# Reshaping a minibinder against Haemophilus influenzae HI_1250

The binder covered a largely helical surface of HI_1250, an uncharacterized Haemophilus influenzae protein, where tyrosines and a methionine lie among acidic and basic side chains. All structures and binding outcomes here were computed, not measured.

Target sequence: MFNLKREHFRDDYLYRFYQYGDTHSKIPSNLYKVLARKLDMISASENINDLRSPPANHLELLEPKENKIYSIRVNKQYCLIFKYENNEVNNLYLDPHSYNL

Starting binder, 94 residues: SEKEKKEKLERLRKMAVGALARALERLDIFEERIKEGDFPGIKLQTDIVIELLEEMLEEYRKSGYLDEKDYKELKNEFEEKKKRYKELVKKYEQ

Computed backbone of the complex, before any changes:
Amino acid sequence: MFNLKREHFRDDYLYRFYQYGDTHSKIPSNLYKVLARKLDMISASENINDLRSPPANHLELLEPKENKIYSIRVNKQYCLIFKYENNEVNNLYLDPHSYNL
Amino acid sequence: SEKEKKEKLERLRKMAVGALARALERLDIFEERIKEGDFPGIKLQTDIVIELLEEMLEEYRKSGYLDEKDYKELKNEFEEKKKRYKELVKKYEQ
């Protein structure tokens, strides 16, 4: 399994939420349940394609595809973004998609 | 292929057990924070993780990602941690 550790996260606040349950102003409280679930699912996976289940993850390889950056959906506004290369997840962060519209 | 389908199912079963174990570990972390006096501060997060675990156990069982042995073991572990939490809440809300 990918077994997420601090070095796999871009941001300390997301790691602290994942590891310790610490709150942070960048994580709305209505996101806590689904975000914890998605992070645990990523950590427990062995293969990127395992994240296609459930389909609501909407696992997507982002453009430009050669950069190997993937996204999974957290809710209508938020995604988890990470680089996947050499069977390793890196630079994982929480993205508030709504400001990119 | 049948081999690829079987290998995917086995990986999803491992993922389900690992994700449940991760969520169960959060309950241990929160229990220790409550004992150290972080209450009611951590109560919301604990209630949320309990709800998450109830949903995950049911969904993964229905999807075939938990065999009967794993389901029973993980359910029992969850119920014992939930019972301990309820006892701690009762003490702190007196």

On binder helix 1, Arg22 and Arg26 formed salt bridges with target Asp40 and hydrogen bonds to the backbone of target Tyr18. Helix 2 lay along target Tyr32, Lys33 and Arg37. Each candidate carried binder mutations made on the current lead, initially this starting design, and was judged against it.

## Candidate 1

G18T+R22H+A23N+I48S replaced, among others, an arginine gripping target Tyr18 and Asp40. The combination was computed to be strongly unfavorable. Binder His22 still touched target Tyr18 but lost the salt bridge and hydrogen bonds. A new hydrogen bond from Asn23 to target Asp40 apparently could not compensate.

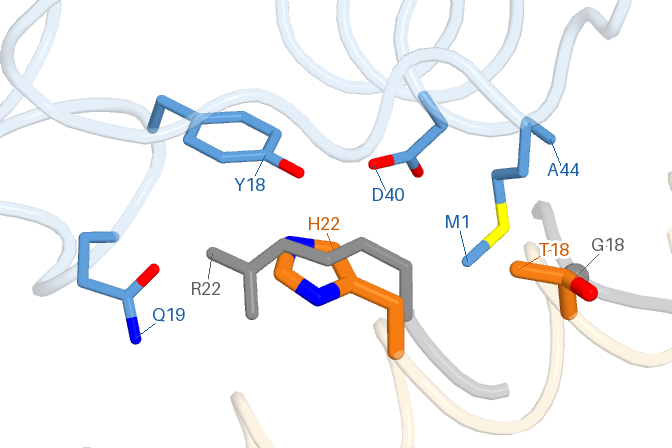
R22H and G18T (old side chains gray, new orange) are shown with target Tyr18, Asp40 and Ala44 (blue). Here and below, any dashes link polar atoms that lie close in one sampled model; the text counts only contacts that most of the models share.

## Candidate 2

In R11Q+L12Q+A23L+L52N, the first two positions had contacted target Asp50, and the last target Lys33 and Arg37. The calculation heavily disfavored the set. No reliable binding arrangement emerged, so contacts could not explain why.

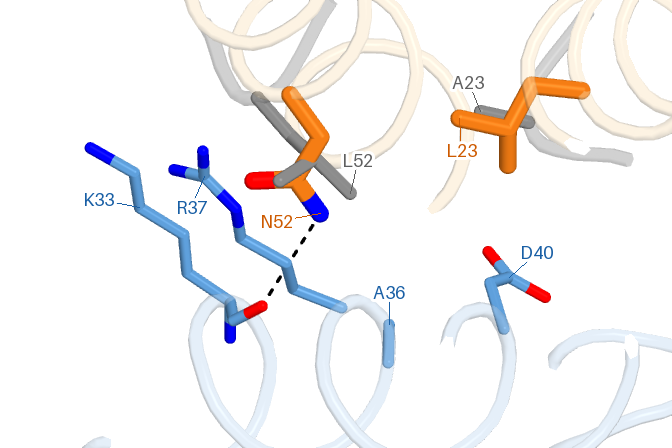
L52N and A23L appear with target Lys33, Arg37 and Asp40.

## Candidate 3

R11Q+R26L+L44F+L66H exchanged arginines paired with target Asp50 and Asp40, plus two leucines lacking steady contacts. It was strongly disfavored by the calculation. Binder Gln11 hydrogen-bonded to target Asp50, while Leu26 rested against target Tyr20. Losing two salt bridges probably outweighed the packing of Phe44 against target Tyr32.

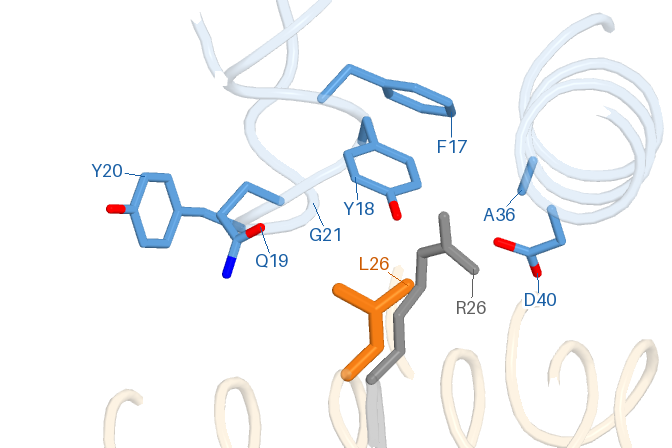
R26L is shown with target Tyr18, Tyr20 and Asp40.

## Candidate 4

A19L+R26K+Q45N+L52N altered two neighbors of target Asp40 and two residues along target Tyr32, Lys33 and Arg37. The computed effect was about neutral. Binder Lys26 kept the bridge to target Asp40, and Leu19 reached target Met41. Such gains may have balanced salt bridges lost at target Asp50 and Arg37.

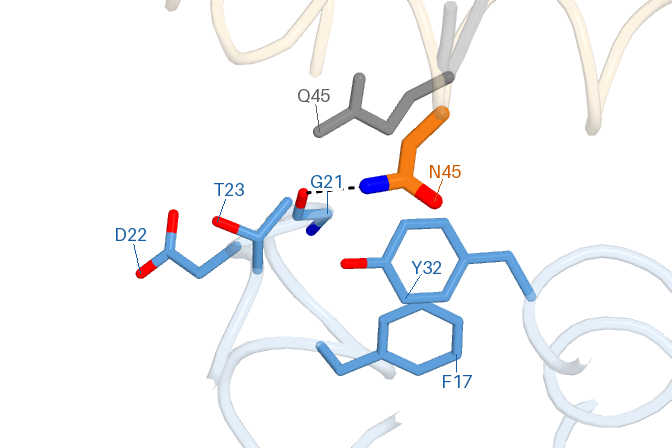
Q45N is drawn with target Gly21 and Tyr32.

## Candidate 5

A16V+A19L+R26K+M56A changed the same neighbors of target Asp40, a noncontacting alanine and a methionine lying against target Arg37. The result was computed to be unfavorable. Binder Ala56 scarcely reached that arginine. Since A19L and R26K also occurred in the neutral candidate 4, suspicion fell on this lost packing or on A16V.

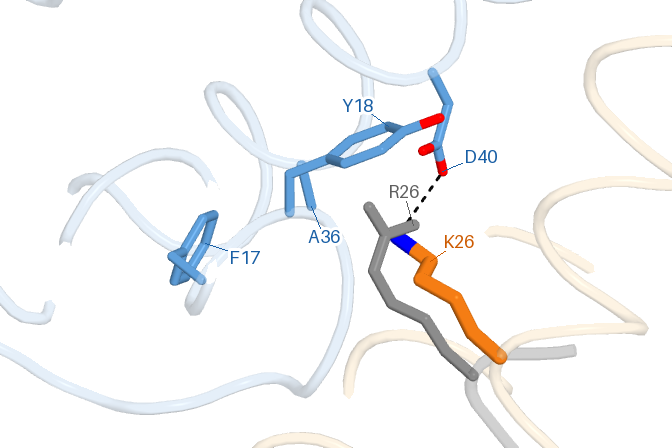
R26K appears with target Tyr18 and Asp40.

## Candidate 6

L12Q+I48R+E51W+Y60E involved residues touching target Asp50, Tyr32 and Lys33. The calculation disfavored it by a wide margin and gave no dependable pose. Replacing an acid and adding an arginine beside target Lys33 may have made the charges incompatible.

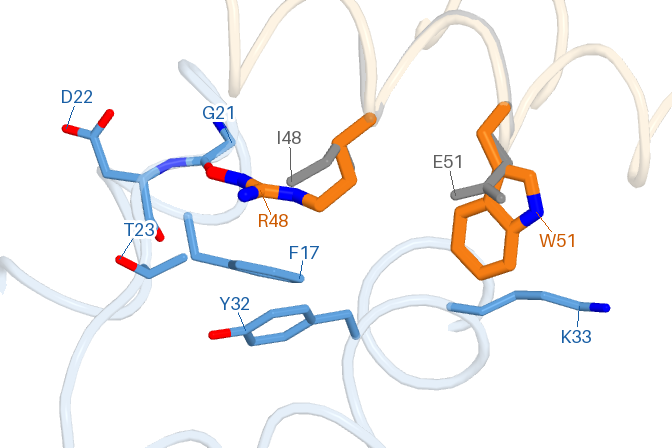
I48R and E51W are shown with target Tyr32 and Lys33, with the old binder overlaid on the new pose.

## Candidate 7

A19P+A23P+Q45N+Y92I replaced two alanines near target Asp40, a glutamine against target Tyr32 and a tyrosine outside the interface. This was computed to be very unfavorable. Both prolines touched the target, but binder Arg22 lost its hydrogen bond to the backbone of target Tyr18. Proline lacks a backbone hydrogen-bond donor and probably disturbed helix 1.

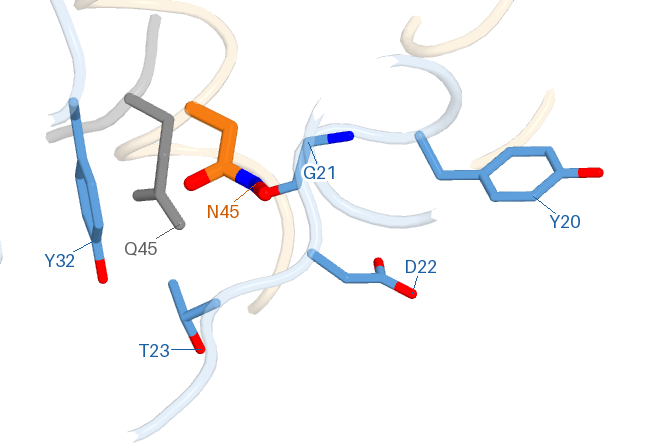
Q45N is shown with target Gly21, Thr23 and Tyr32.

## Candidate 8

R26Y alone replaced an arginine linked to target Asp40 and the Tyr18 backbone. The calculation strongly disfavored it, and the binder could no longer be placed confidently. Tyrosine cannot supply the salt bridge, suggesting that positive charge mattered here.

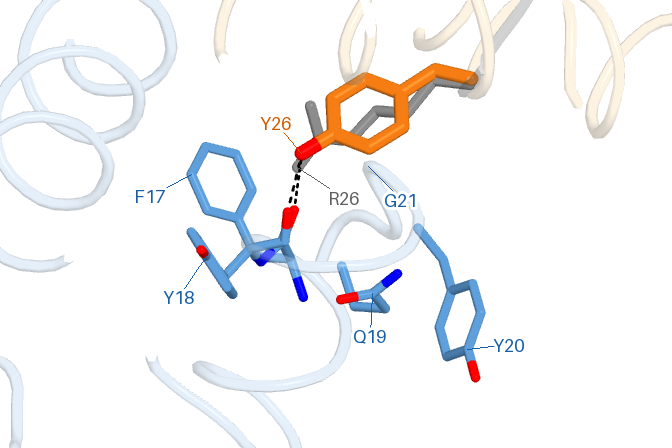
R26Y appears with target Tyr18 and Tyr20, with the old binder superposed on the new pose.

## Candidate 9

L52M changed a helix 2 leucine nestled against target Lys33 and Arg37. It was computed to be favorable and became the current lead. Binder Met52 kept both contacts and added target Ala36, probably because its longer, flexible chain fitted this helical surface more closely.

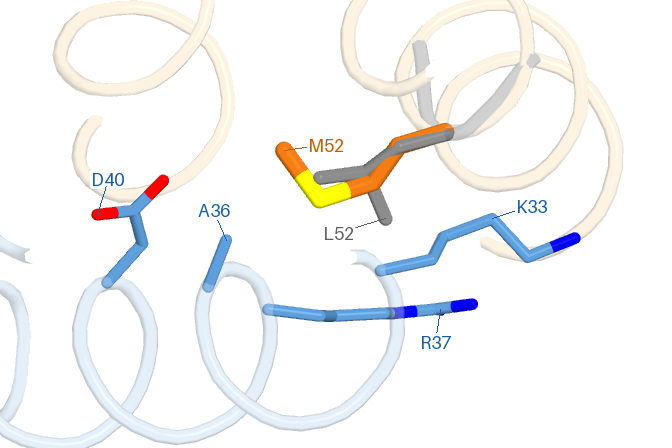
L52M is drawn with target Lys33, Ala36 and Arg37.

## Candidate 10

L12N+I29S+Q45W+Y60M altered three marginal contacts and a glutamine now hydrogen-bonded to the backbone of target Gly21. The calculation sharply disfavored the group. Binder Trp45 met target Phe17, Gly21 and Ala36, but that hydrogen bond vanished, as did Arg11's bridge to target Asp50. The polar losses may have dominated.

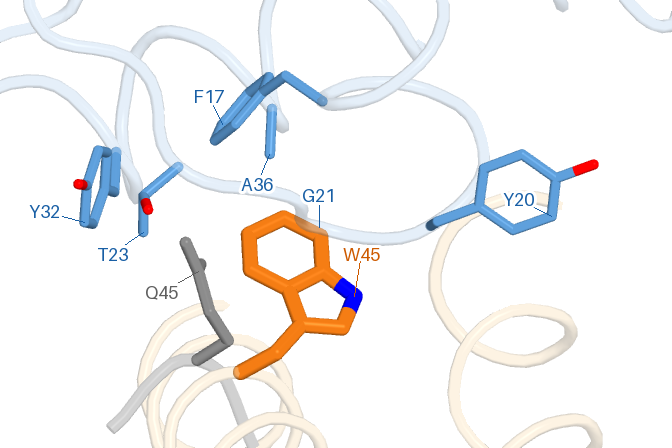
Q45W appears with target Phe17, Gly21 and Ala36.

## Candidate 11

M15V+R26K+L44E+S63A chiefly affected a methionine against target Met41 and Ala44 and an arginine paired with target Asp40. Slightly favored by the calculation, it became the current lead. Binder Val15 touched target Ala44 and Asp50, and Lys26 preserved the salt bridge. Lysine thus seemed an adequate substitute, although no single mutation could be credited with the gain.

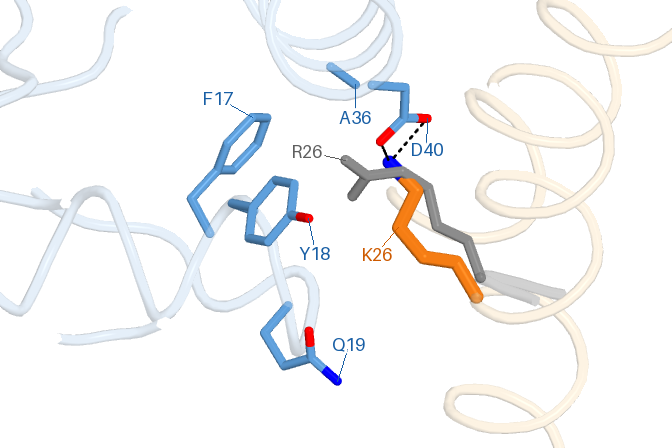
R26K is shown with target Tyr18, Ala36 and Asp40.

## Candidate 12

K14Y+G18V+R22S+I48Y included the arginine bonded to target Tyr18, Gln19 and Asp40, and the isoleucine against target Tyr32 and Lys33. It was computed to be highly unfavorable, with no trustworthy pose. As in candidate 1, losing binder Arg22 was a plausible cause, though both candidates also changed positions 18 and 48.

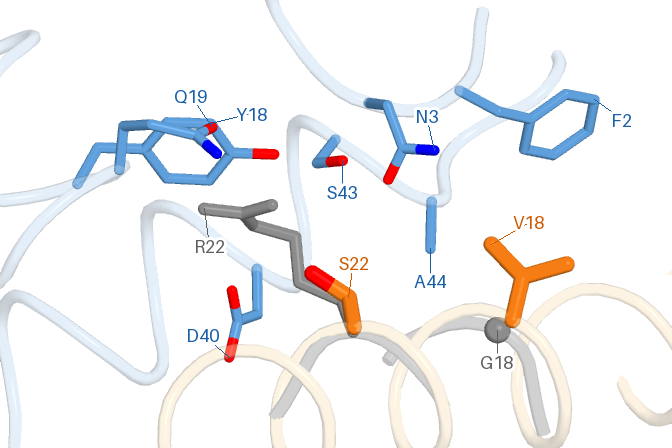
R22S and G18V appear with target Tyr18, Asp40 and Ala44.

## Candidate 13

In A19V+I42M+L53I+M56L, the alanine had only grazed target Asp40, Met41 and Ala44, while the methionine lay against target Arg37. The calculation slightly favored the set, making it the current lead. Binder Val19 packed against target Asp40 and Met41, and Leu56 kept contact with target Arg37. Valine may have filled a small gap, but its effect was not isolated.

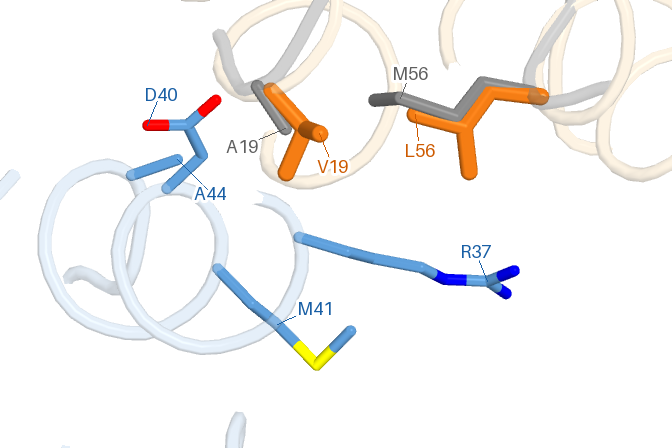
A19V and M56L are drawn with target Arg37, Asp40 and Met41.

## Candidate 14

V19L+E44F+M52N+I53L changed that valine and the methionine spanning target Lys33, Ala36 and Arg37, among others. The outcome was computed to be unfavorable. Binder Asn52 engaged only target Lys33, and Glu59 lost its bridge to target Arg37. Asparagine had been tolerated in candidate 4, but here it displaced methionine and perhaps sacrificed more packing.

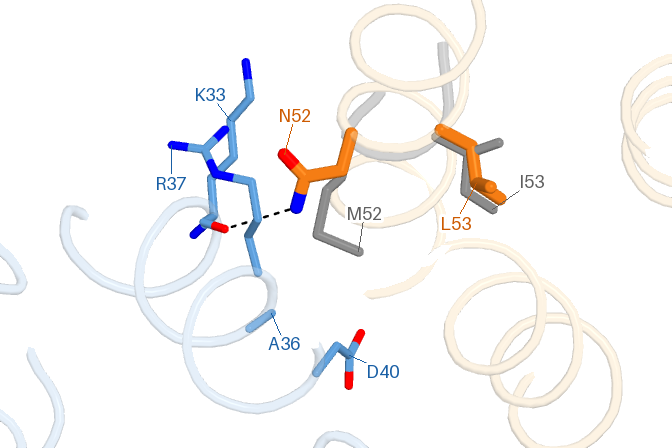
M52N and I53L appear with target Lys33, Ala36 and Arg37.

## Candidate 15

V19R+E44L+Q45N+M52L replaced residues contacting target Asp40, Met41, Gly21 and the patch around Ala36. The calculation strongly disfavored it. Binder Arg19 reached the backbone of target Asp50 and Ser53, while Leu52 retained only target Arg37. Accommodating the long arginine may have compounded the reversal of L52M.

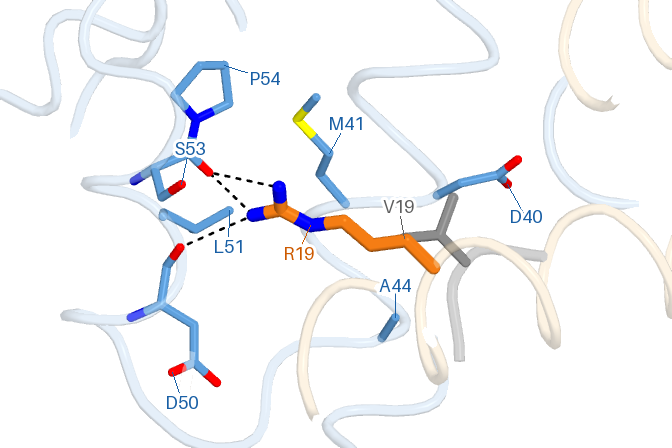
V19R is shown with target Met41, Asp50 and Ser53.

## Candidate 16

M42L+E44I+M52E+E55Y changed two peripheral residues, the methionine over target Ala36 and a glutamate paired with target Lys33. It was computed to be slightly unfavorable. Binder Tyr55 lost that pairing, and Glu52 took over from Glu59 in bridging to target Arg37, perhaps softening the loss of packing.

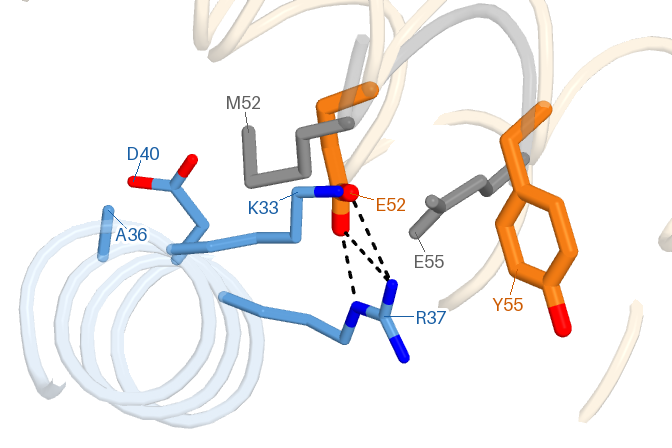
M52E and E55Y are drawn with target Lys33 and Arg37.

## Candidate 17

V19L+K26L+Q45N+I53L included the lysine paired with target Asp40 and residues against target Met41 and Gly21. It was heavily disfavored by the calculation, and its placement was uncertain. The other three mutations had appeared in less penalized candidates, pointing to the charge lost with K26L.

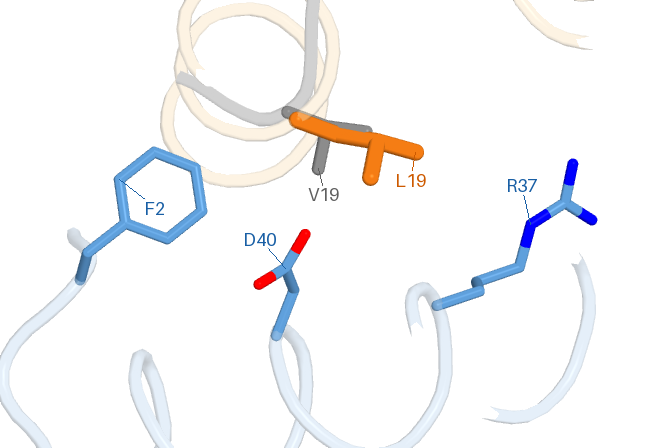
V19L appears with target Arg37 and Asp40, with the old binder laid over the new pose.

## Candidate 18

K26V+I29H+M42V+I48L exchanged the same lysine and residues beside target Tyr20, Tyr32 and Lys33. The computed effect was strongly unfavorable. Binder Leu48 kept its contacts and His29 bonded to the backbone of target Gln19, but Val26 hardly met the target. The missing salt bridge was again the likeliest cause.

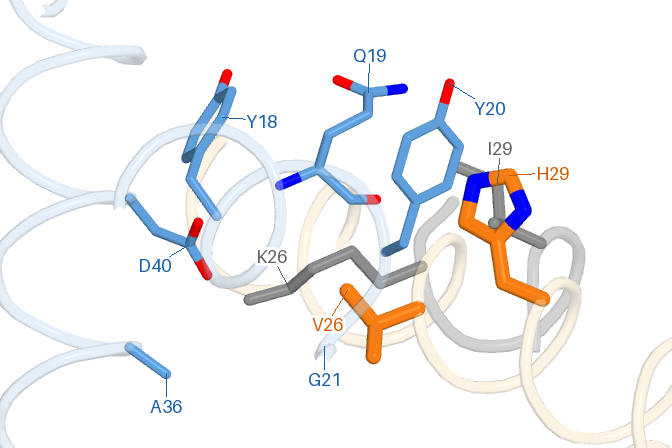
K26V and I29H are shown with target Gln19, Tyr20 and Asp40.

## Candidate 19

Q45L replaced a glutamine resting against target Gly21. The calculation was essentially indifferent, and the current lead stood. Binder Leu45 added contacts with target Phe17 and Tyr32, so broader packing alone did not improve predicted binding.

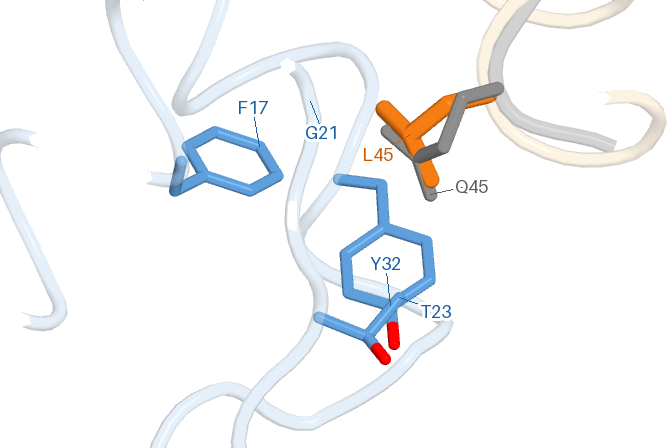
Q45L is drawn with target Phe17, Gly21 and Tyr32.

## The final design and the target's preferences

Candidate 13 was the best overall, strongly favored by the calculation over the start. It carried M15V+A19V+R26K+I42M+L44E+L52M+L53I+M56L+S63A.

Final sequence: SEKEKKEKLERLRKVAVGVLARALEKLDIFEERIKEGDFPGMKEQTDIVIEMIEELLEEYRKAGYLDEKDYKELKNEFEEKKKRYKELVKKYEQ

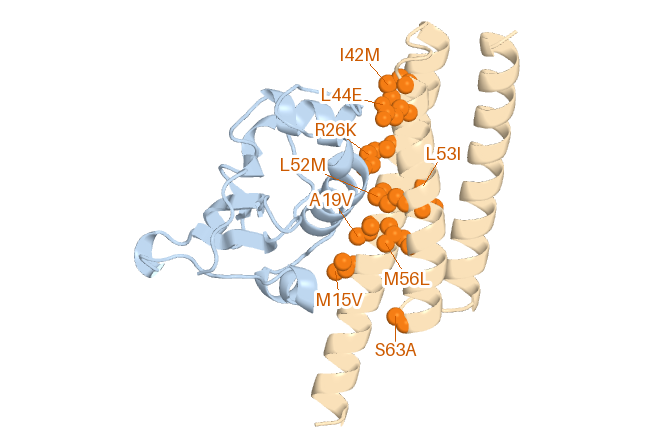
The final complex shows the target in pale blue and the binder in pale orange, with mutated side chains as orange spheres.

The predictions favored two positive binder side chains facing target Asp40: arginine at position 22, and lysine or arginine at 26. Every candidate lacking either charge was strongly disfavored. Along the same helix, compact hydrophobic residues suited positions 15 and 19, Ile29 and Phe30 covered target Tyr20, and Arg11 and Arg33 paired with target Asp50 and Asp22.

On helix 2, the favored designs laid hydrophobic residues at 48, 52 and 56 along target Tyr32, Lys33, Ala36 and Arg37, with methionine at 52 the only individually established gain. Binder glutamates at 51, 55 and 59 matched the charges of that lysine and arginine, while position 45 accepted glutamine or leucine. The calculations argued chiefly against uncharged residues at 22 or 26 and, less directly, against prolines in helix 1, arginine at 19 or 48, and alanine at 56.